# Fitting an antibody Fv to a charged helical surface on a DUF4351 protein

The site on this DUF4351 domain-containing protein from Nostocales posed an awkward chemical problem. Its helices and loops were rich in glutamate, lysine, arginine and amide side chains, with hydrophobic residues scattered between them. Covering such a surface strips water from polar groups, and a binder has to compensate with well-placed partners.

Target sequence: MQIVTSWMQKGEKQGELKLLMRLLNRRLGEISPQLMGRIENLSTPELENLGEALLDFSSVADLEAWFENLS

Starting Fv: VH: EVQLLESGGGLVQPGGSLRLSCAASGFTFSDDEMSWVRQAPGKGLEWVSSIMPSSGVTYYADSVKGRFTISRDNSKNTLYLQMNSLRAEDTAVYYCAREENGSYYSEYYDVVWGQGTTVTVSS VL: QAVLTQPASLSASPGASASLTCTLRSGLNVGIGSIYWYQQKPGSPPQYLLRYNLEGNKQQGSGVPSRFSGSKDASANAGILLISGLQSEDEADYYCMIPHRNAEVFGGGTKLTVL

Co-folded model of the target and the binder:
Amino acid sequence: MQIVTSWMQKGEKQGELKLLMRLLNRRLGEISPQLMGRIENLSTPELENLGEALLDFSSVADLEAWFENLS
Amino acid sequence: EVQLLESGGGLVQPGGSLRLSCAASGFTFSDDEMSWVRQAPGKGLEWVSSIMPSSGVTYYADSVKGRFTISRDNSKNTLYLQMNSLRAEDTAVYYCAREENGSYYSEYYDVVWGQGTTVTVSS
Amino acid sequence: QAVLTQPASLSASPGASASLTCTLRSGLNVGIGSIYWYQQKPGSPPQYLLRYNLEGNKQQGSGVPSRFSGSKDASANAGILLISGLQSEDEADYYCMIPHRNAEVFGGGTKLTVL
Repeated sequence: MQIVTSWMQKGEKQGELKLLMRLLNRRLGEISPQLMGRIENLSTPELENLGEALLDFSSVADLEAWFENLS
Repeated sequence: EVQLLESGGGLVQPGGSLRLSCAASGFTFSDDEMSWVRQAPGKGLEWVSSIMPSSGVTYYADSVKGRFTISRDNSKNTLYLQMNSLRAEDTAVYYCAREENGSYYSEYYDVVWGQGTTVTVSS
Repeated sequence: QAVLTQPASLSASPGASASLTCTLRSGLNVGIGSIYWYQQKPGSPPQYLLRYNLEGNKQQGSGVPSRFSGSKDASANAGILLISGLQSEDEADYYCMIPHRNAEVFGGGTKLTVL
């Protein structure tokens, strides 16, 4: 029985996004609403890439510049 | 009191150049993301360019990339847009806009716009 | 294919409610991202109204009346600006915007007429 639906997959993406936003806030401090809004509108692969890049961030400037690297 | 005052608009021939300025007051200019947004006569809003507050990284709409340069001078609280190789489709009112730096989770947040400066590109 | 689509016009009566939609193209998901709303009256610059985000939180602009609110319609993949208790001063153009990658993308705008 297939129980995975588009709603369950959407919920998983929302959970990943909320965790990522919390990690970014803890690592970088307060982040502007518009910059966080750019993150909210990323695709799942882009969110995953940001999650990996976060490990190398030292300041909000790194996050601001990360968007240059979107493929 | 946050205020943004654009200047430098005017009439220019195709291929010409203009430099727009936006004088800012009433906030810590260096902390805020600044943008240029334009509106052609009778048309909607079109984002042109943004400059990030911490990194200084600049971003441009595809329609202006390579022709326009956004910059800021934090010592003068002034945002600039250098416009080169102007085309008729660049004719618009140009607004500067400031995103209030603050918490994503705050109940309040604002974006402040200037009154605009008009650029007309026509032979 | 436009990233954001807004109806060109909408009319509503004083005292009624108006529901202004901003539809995201396929591949974008209204249920996740933030949608920003701006009002522009004739001869004036745009004014920020509010933003409606992933957690359903609203970040209202300074001086914006509480009768302005945001919501989302997941089945239509659309953000919604709701204006209740319409007043004549609400007659204006309304734009939605999303931050998208390294850009800001505006909808085409809706002219609201209050009759």

All structures and binding outcomes here were predicted by computer from a model's assessment of the interface, and none was measured. HC and LC mark the binder's heavy and light chains, each numbered sequentially. Each variant was built on the best design so far, called the template.

## HC M52Q

HC M52, in CDR-H2, rested against target E64. Between M52Q and the template, the predicted binding advantage went to the template by a wide margin. The variant could not be placed reliably, so its contacts offered no explanation, though a polar amide may have been a poor stand-in for methionine's nonpolar packing.

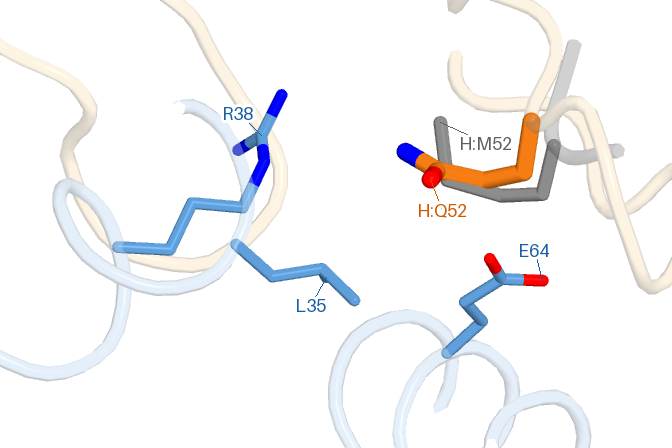
HC M52Q near target L35, R38 and E64, with the old side chain gray, the new one orange and target residues blue. Here and below, any dashes link polar atoms that lie close in one sampled model; the discussion ignores those that don't recur across predictions.

## LC G31V

LC G31, in CDR-L1, only grazed target Q14. Honestly, this mutant looked like an improvement in predicted binding, and it became the template. Valine leaned against target K10, probably supplying nonpolar surface that glycine could not offer the lysine's long hydrocarbon stem.

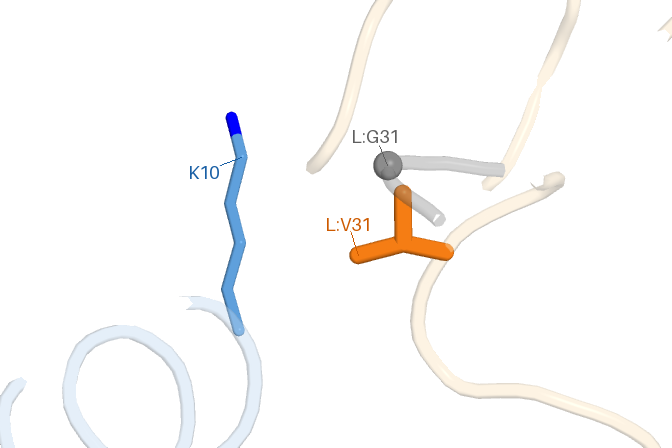
LC G31V beside target K10, with the old binder overlaid on the variant's pose.

## LC I32L and LC N102D

In this template, LC I32 brushed target N41, while LC N102 made a backbone hydrogen bond with target R38. The double variant's predicted binding was far weaker than the template's. No dependable pose emerged, so neither the altered branching nor the added negative charge could be singled out.

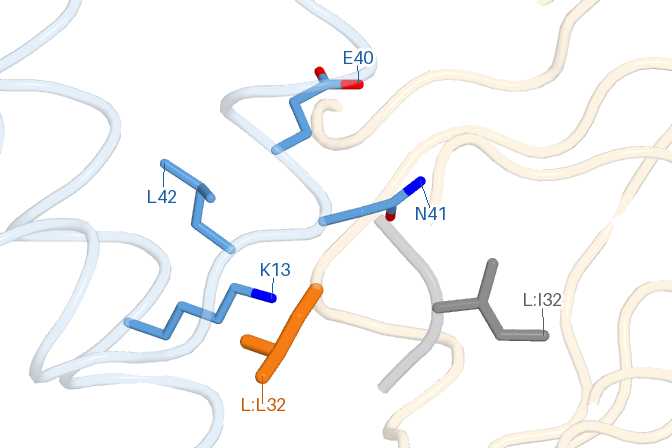
LC I32L overlaid on the template's pose, near target K13, E40, N41 and L42.

## LC R51Y

Framework residue LC R51 lay against target P33 and formed a salt bridge with target E40. When R51Y was introduced, predicted binding improved, and the substitution was carried forward.

Tyrosine kept the proline contact without the salt bridge. Elsewhere, HC Y59, Y104 and Y105 gained packing against target R38, P33 and N25, respectively, while a few contacts disappeared. Aromatic rings often sit well on proline, but the benefit may also have come from this wider resettling.

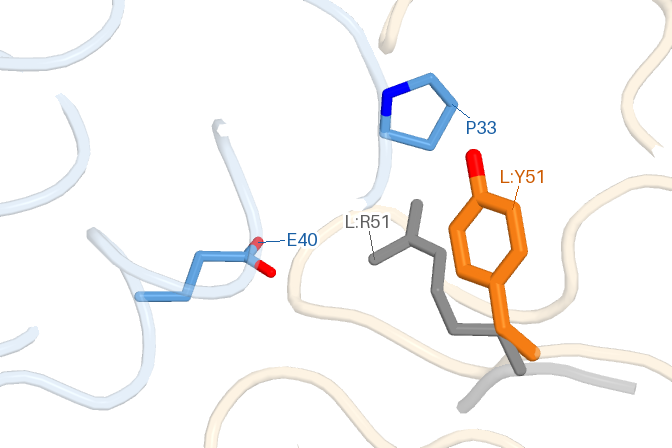
LC R51Y beside target P33 and E40.

## LC G33S

LC G33 made a backbone hydrogen bond with target N41. In the G33S variant, the binder's modelled hold on the target was much weaker. There was no trustworthy pose to inspect, but the loop may have needed glycine's small size or unusual backbone freedom.

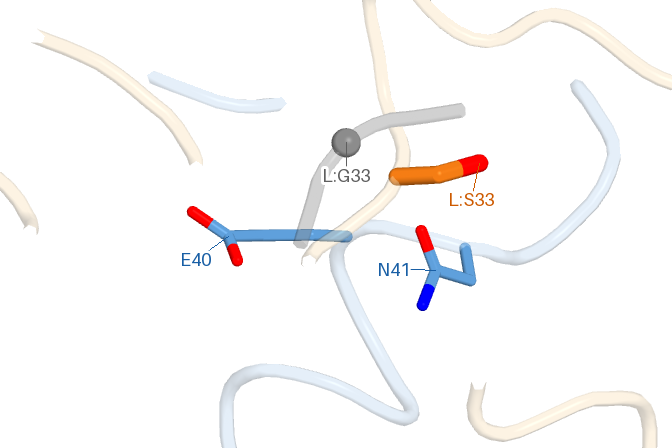
LC G33S overlaid on the template's pose, near target E40 and N41.

## LC R101F and LC N102P

In CDR-L3, LC R101 engaged the target through a salt bridge with E46, a backbone hydrogen bond with R38 and packing against L70. LC N102 touched target F67. Against the template, the pair was predicted to lose heavily on binding. The complex was too uncertain to assign blame, although phenylalanine could not form the salt bridge and proline would have restricted the backbone.

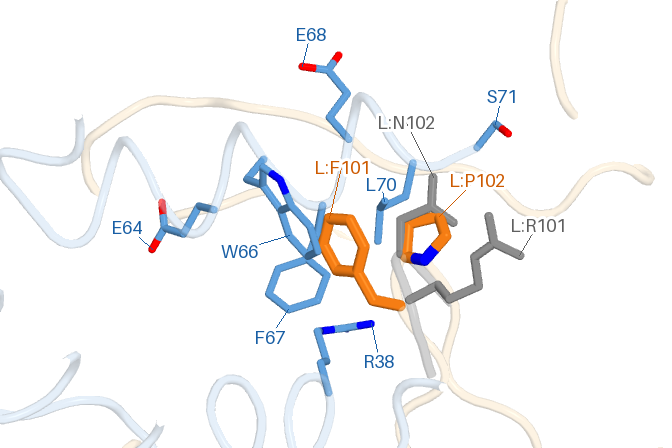
LC R101F and N102P overlaid on the template's pose, near target residues including R38, F67 and L70.

## HC V57H

HC V57 nestled against target A65 and E68. For V57H versus the template, the computed advantage lay firmly with the template. No convincing arrangement was found, and one possibility was that the larger, more polar ring fitted poorly against this helix.

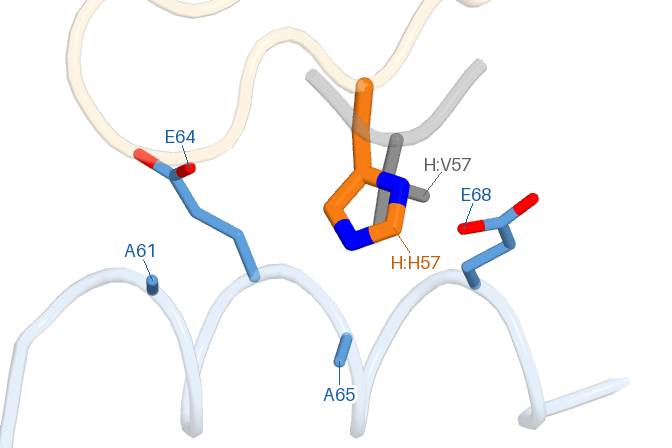
HC V57H beside target A61, E64, A65 and E68.

## LC Y36R and LC Y51R

LC Y36 hydrogen-bonded to the backbone of target P33 and Q34 and leaned on Q34, while LC Y51 covered target P33. Frankly, the double mutant looked like a step forward in predicted binding, and it took over as the template.

LC R36 hydrogen-bonded to target Q34, and the restored LC R51 to the backbone of target P33. HC S103 gained a hydrogen bond to target E30, although HC Y104 lost contacts with target I31 and P33. Arginine's reach and hydrogen-bond donors plausibly suited this patch. Only Y36R separated this design from the earlier G31V template, suggesting that it helped when LC position 51 was arginine.

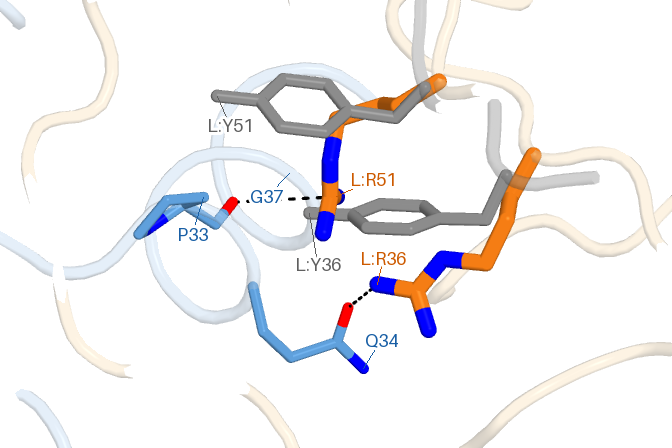
LC Y36R and Y51R around target P33, Q34 and G37.

## LC P99L

LC P99 sat against target G37 and R38 and made a backbone hydrogen bond with target N41. This variant's computed binding was weaker than the template's. Leucine kept those contacts and also reached target Q34, but the backbone hydrogen bonds from LC V31 to target K13 and LC G33 to target N41 vanished. Extra bulk or lost rigidity may have displaced CDR-L1.

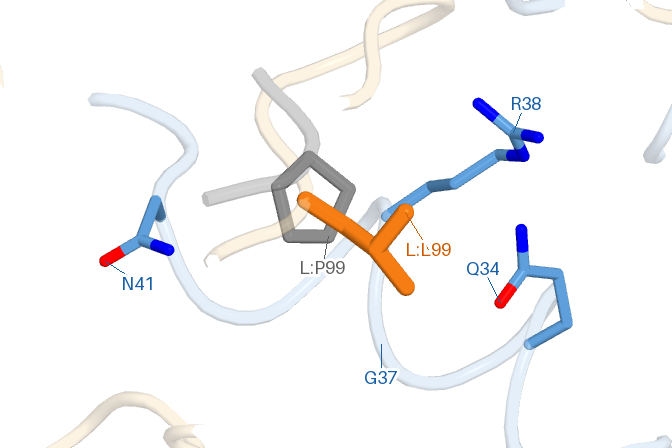
LC P99L among target Q34, G37, R38 and N41.

## HC Y104K

HC Y104, in CDR-H3, lay across target M21, M36 and E40 and hydrogen-bonded to that glutamate. When lysine was introduced, predicted binding declined. Of those contacts, only packing with target M36 survived, and no salt bridge formed. A broad ring with a hydroxyl apparently matched this mixed patch better than a flexible cation.

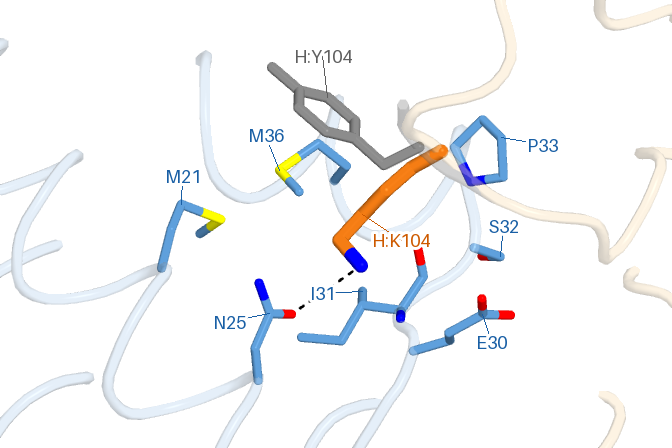
HC Y104K near target residues including M21, N25, I31 and M36.

## LC G33H and LC L54V

LC G33 had its backbone hydrogen bond with target N41, while LC L54, in CDR-L2, touched target Q14 and made a backbone hydrogen bond with target E40. In this variant, the binder's expected grip was far weaker, and its placement was unresolved. That echoed G33S, but the valine could also have contributed.

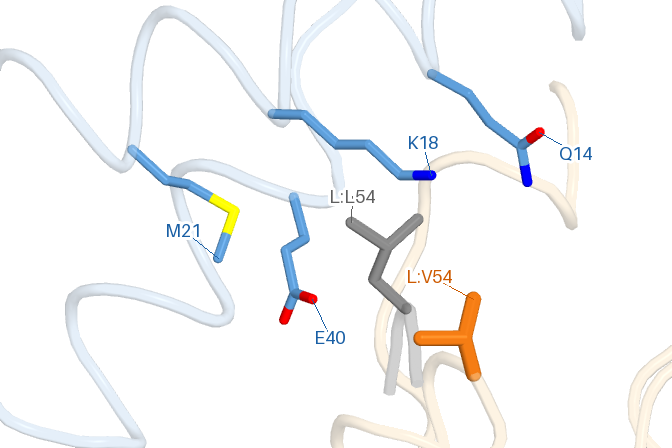
LC L54V overlaid on the template's pose, near target Q14, K18, M21 and E40.

## LC R36N

LC R36 supplied a hydrogen bond to target Q34. Against the template, R36N lost on predicted binding. Asparagine made no consistent target contact, and the hydrogen bond from HC S103 to target E30 also went. Although polar, the new side chain was probably too short to bridge the gap.

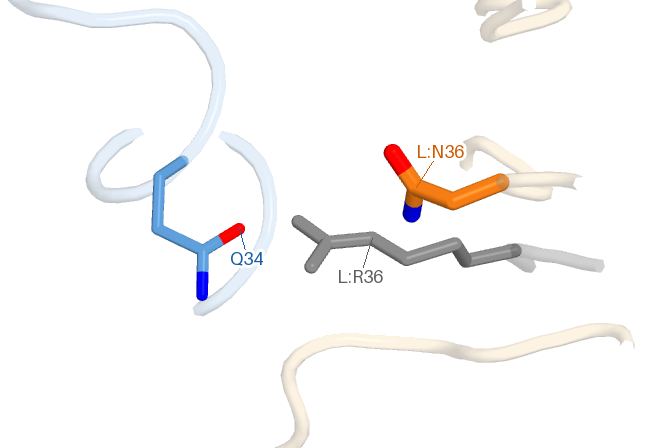
LC R36N with target Q34.

## LC R51F

LC R51 hydrogen-bonded to the backbone of target P33. With R51F set against the template, the modelled advantage went to the template. Phenylalanine rested on the proline but could not donate that bond. Since tyrosine had helped alongside LC Y36, either its hydroxyl mattered or the preference here depended on LC position 36.

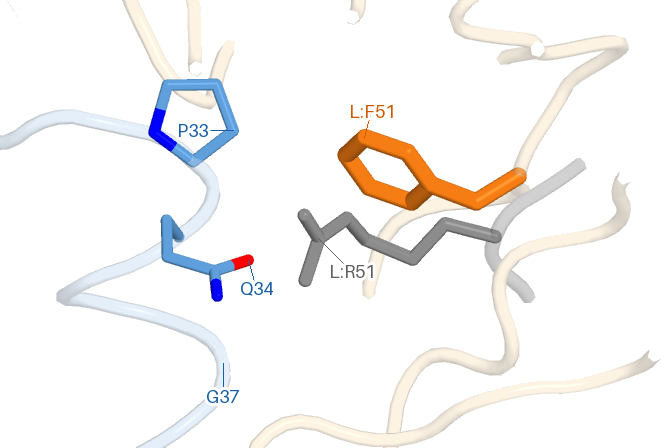
LC R51F beside target P33, Q34 and G37.

## LC N53R and LC L54E

LC N53 scarcely reached target E40, while LC L54 contacted both target Q14 and E40. Honestly, this mutant looked like a big step backward in predicted binding.

LC R53 formed a salt bridge with target E40, but LC E54 found no lasting partner, and LC V31 and G33 lost their backbone hydrogen bonds to the target. Placing an acid near target E40 may have outweighed the new salt bridge, though neither substitution was tested alone.

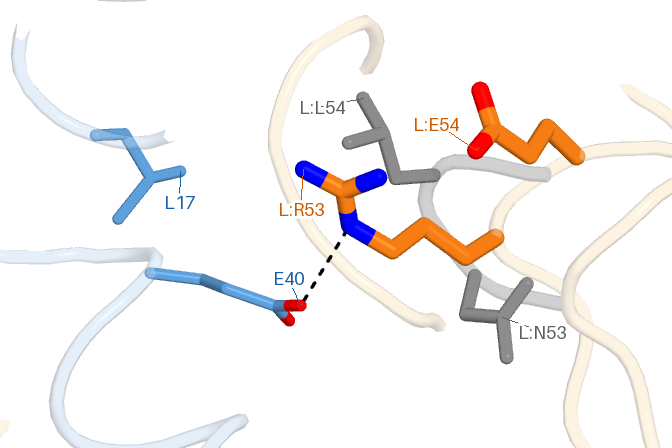
LC N53R and L54E near target L17 and E40, with the old binder overlaid on the variant's pose.

## HC S54G and LC R51Y

HC S54 touched target A61 and made a backbone hydrogen bond with target E64, while LC R51 bonded to the backbone of target P33. Binding for this variant was computed to be far weaker than the template's, with no reliable pose to explain why. Glycine may have loosened CDR-H2, or tyrosine may have been less suitable alongside LC R36.

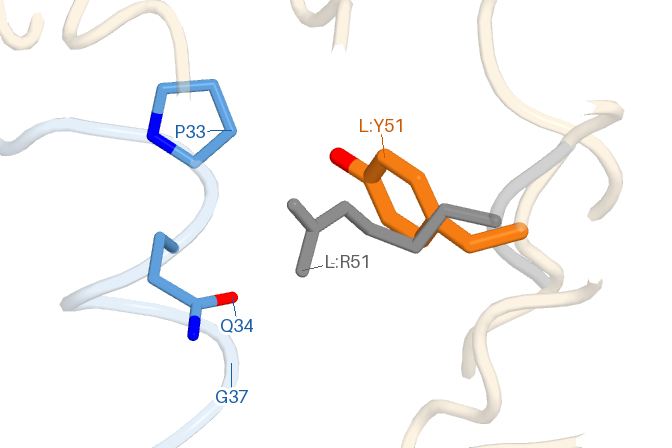
LC R51Y overlaid on the template's pose, near target P33, Q34 and G37.

## The resulting design and the target's preferences

The best design came from the LC Y36R and Y51R variant. Its net substitutions were just LC G31V and LC Y36R, yet its predicted binding was far better than the start's, with a confidently modelled interface.

Final Fv: VH: EVQLLESGGGLVQPGGSLRLSCAASGFTFSDDEMSWVRQAPGKGLEWVSSIMPSSGVTYYADSVKGRFTISRDNSKNTLYLQMNSLRAEDTAVYYCAREENGSYYSEYYDVVWGQGTTVTVSS VL: QAVLTQPASLSASPGASASLTCTLRSGLNVVIGSIRWYQQKPGSPPQYLLRYNLEGNKQQGSGVPSRFSGSKDASANAGILLISGLQSEDEADYYCMIPHRNAEVFGGGTKLTVL

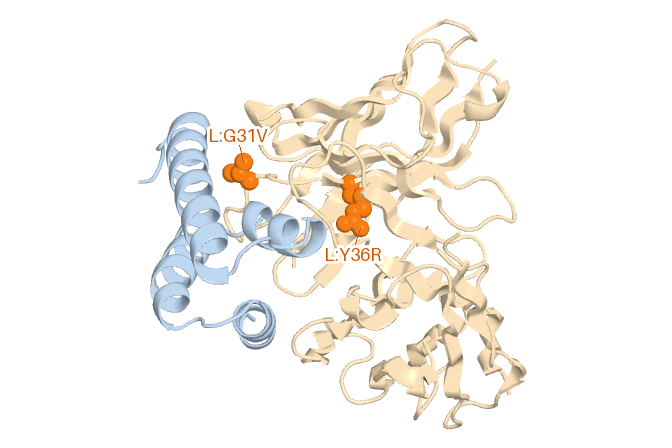
The whole final complex, with the target pale blue, the binder pale orange and the side chains of LC G31V and Y36R as orange spheres.

The predictions favored long hydrogen-bond donors at LC R36 and R51, facing target Q34 and P33, along with valine over glycine at LC 31. They favored tyrosine at HC 104 against target M21, M36 and E40, and nonpolar HC M52 and V57 along the target helix bearing E64 and E68. Salt bridges from HC E33 to target R38 and from LC R101 to target E46 persisted, as did backbone hydrogen bonding to target N41, supplied in the final model by LC G33, S34 and P99.

The same predictions argued against adding a side chain at LC G33, enlarging LC P99, shortening LC R36 or making the packing residues more polar. LC L54, R101 and N102 also looked worth keeping, although they were changed only in pairs. A new contact was not enough when established ones were lost around it.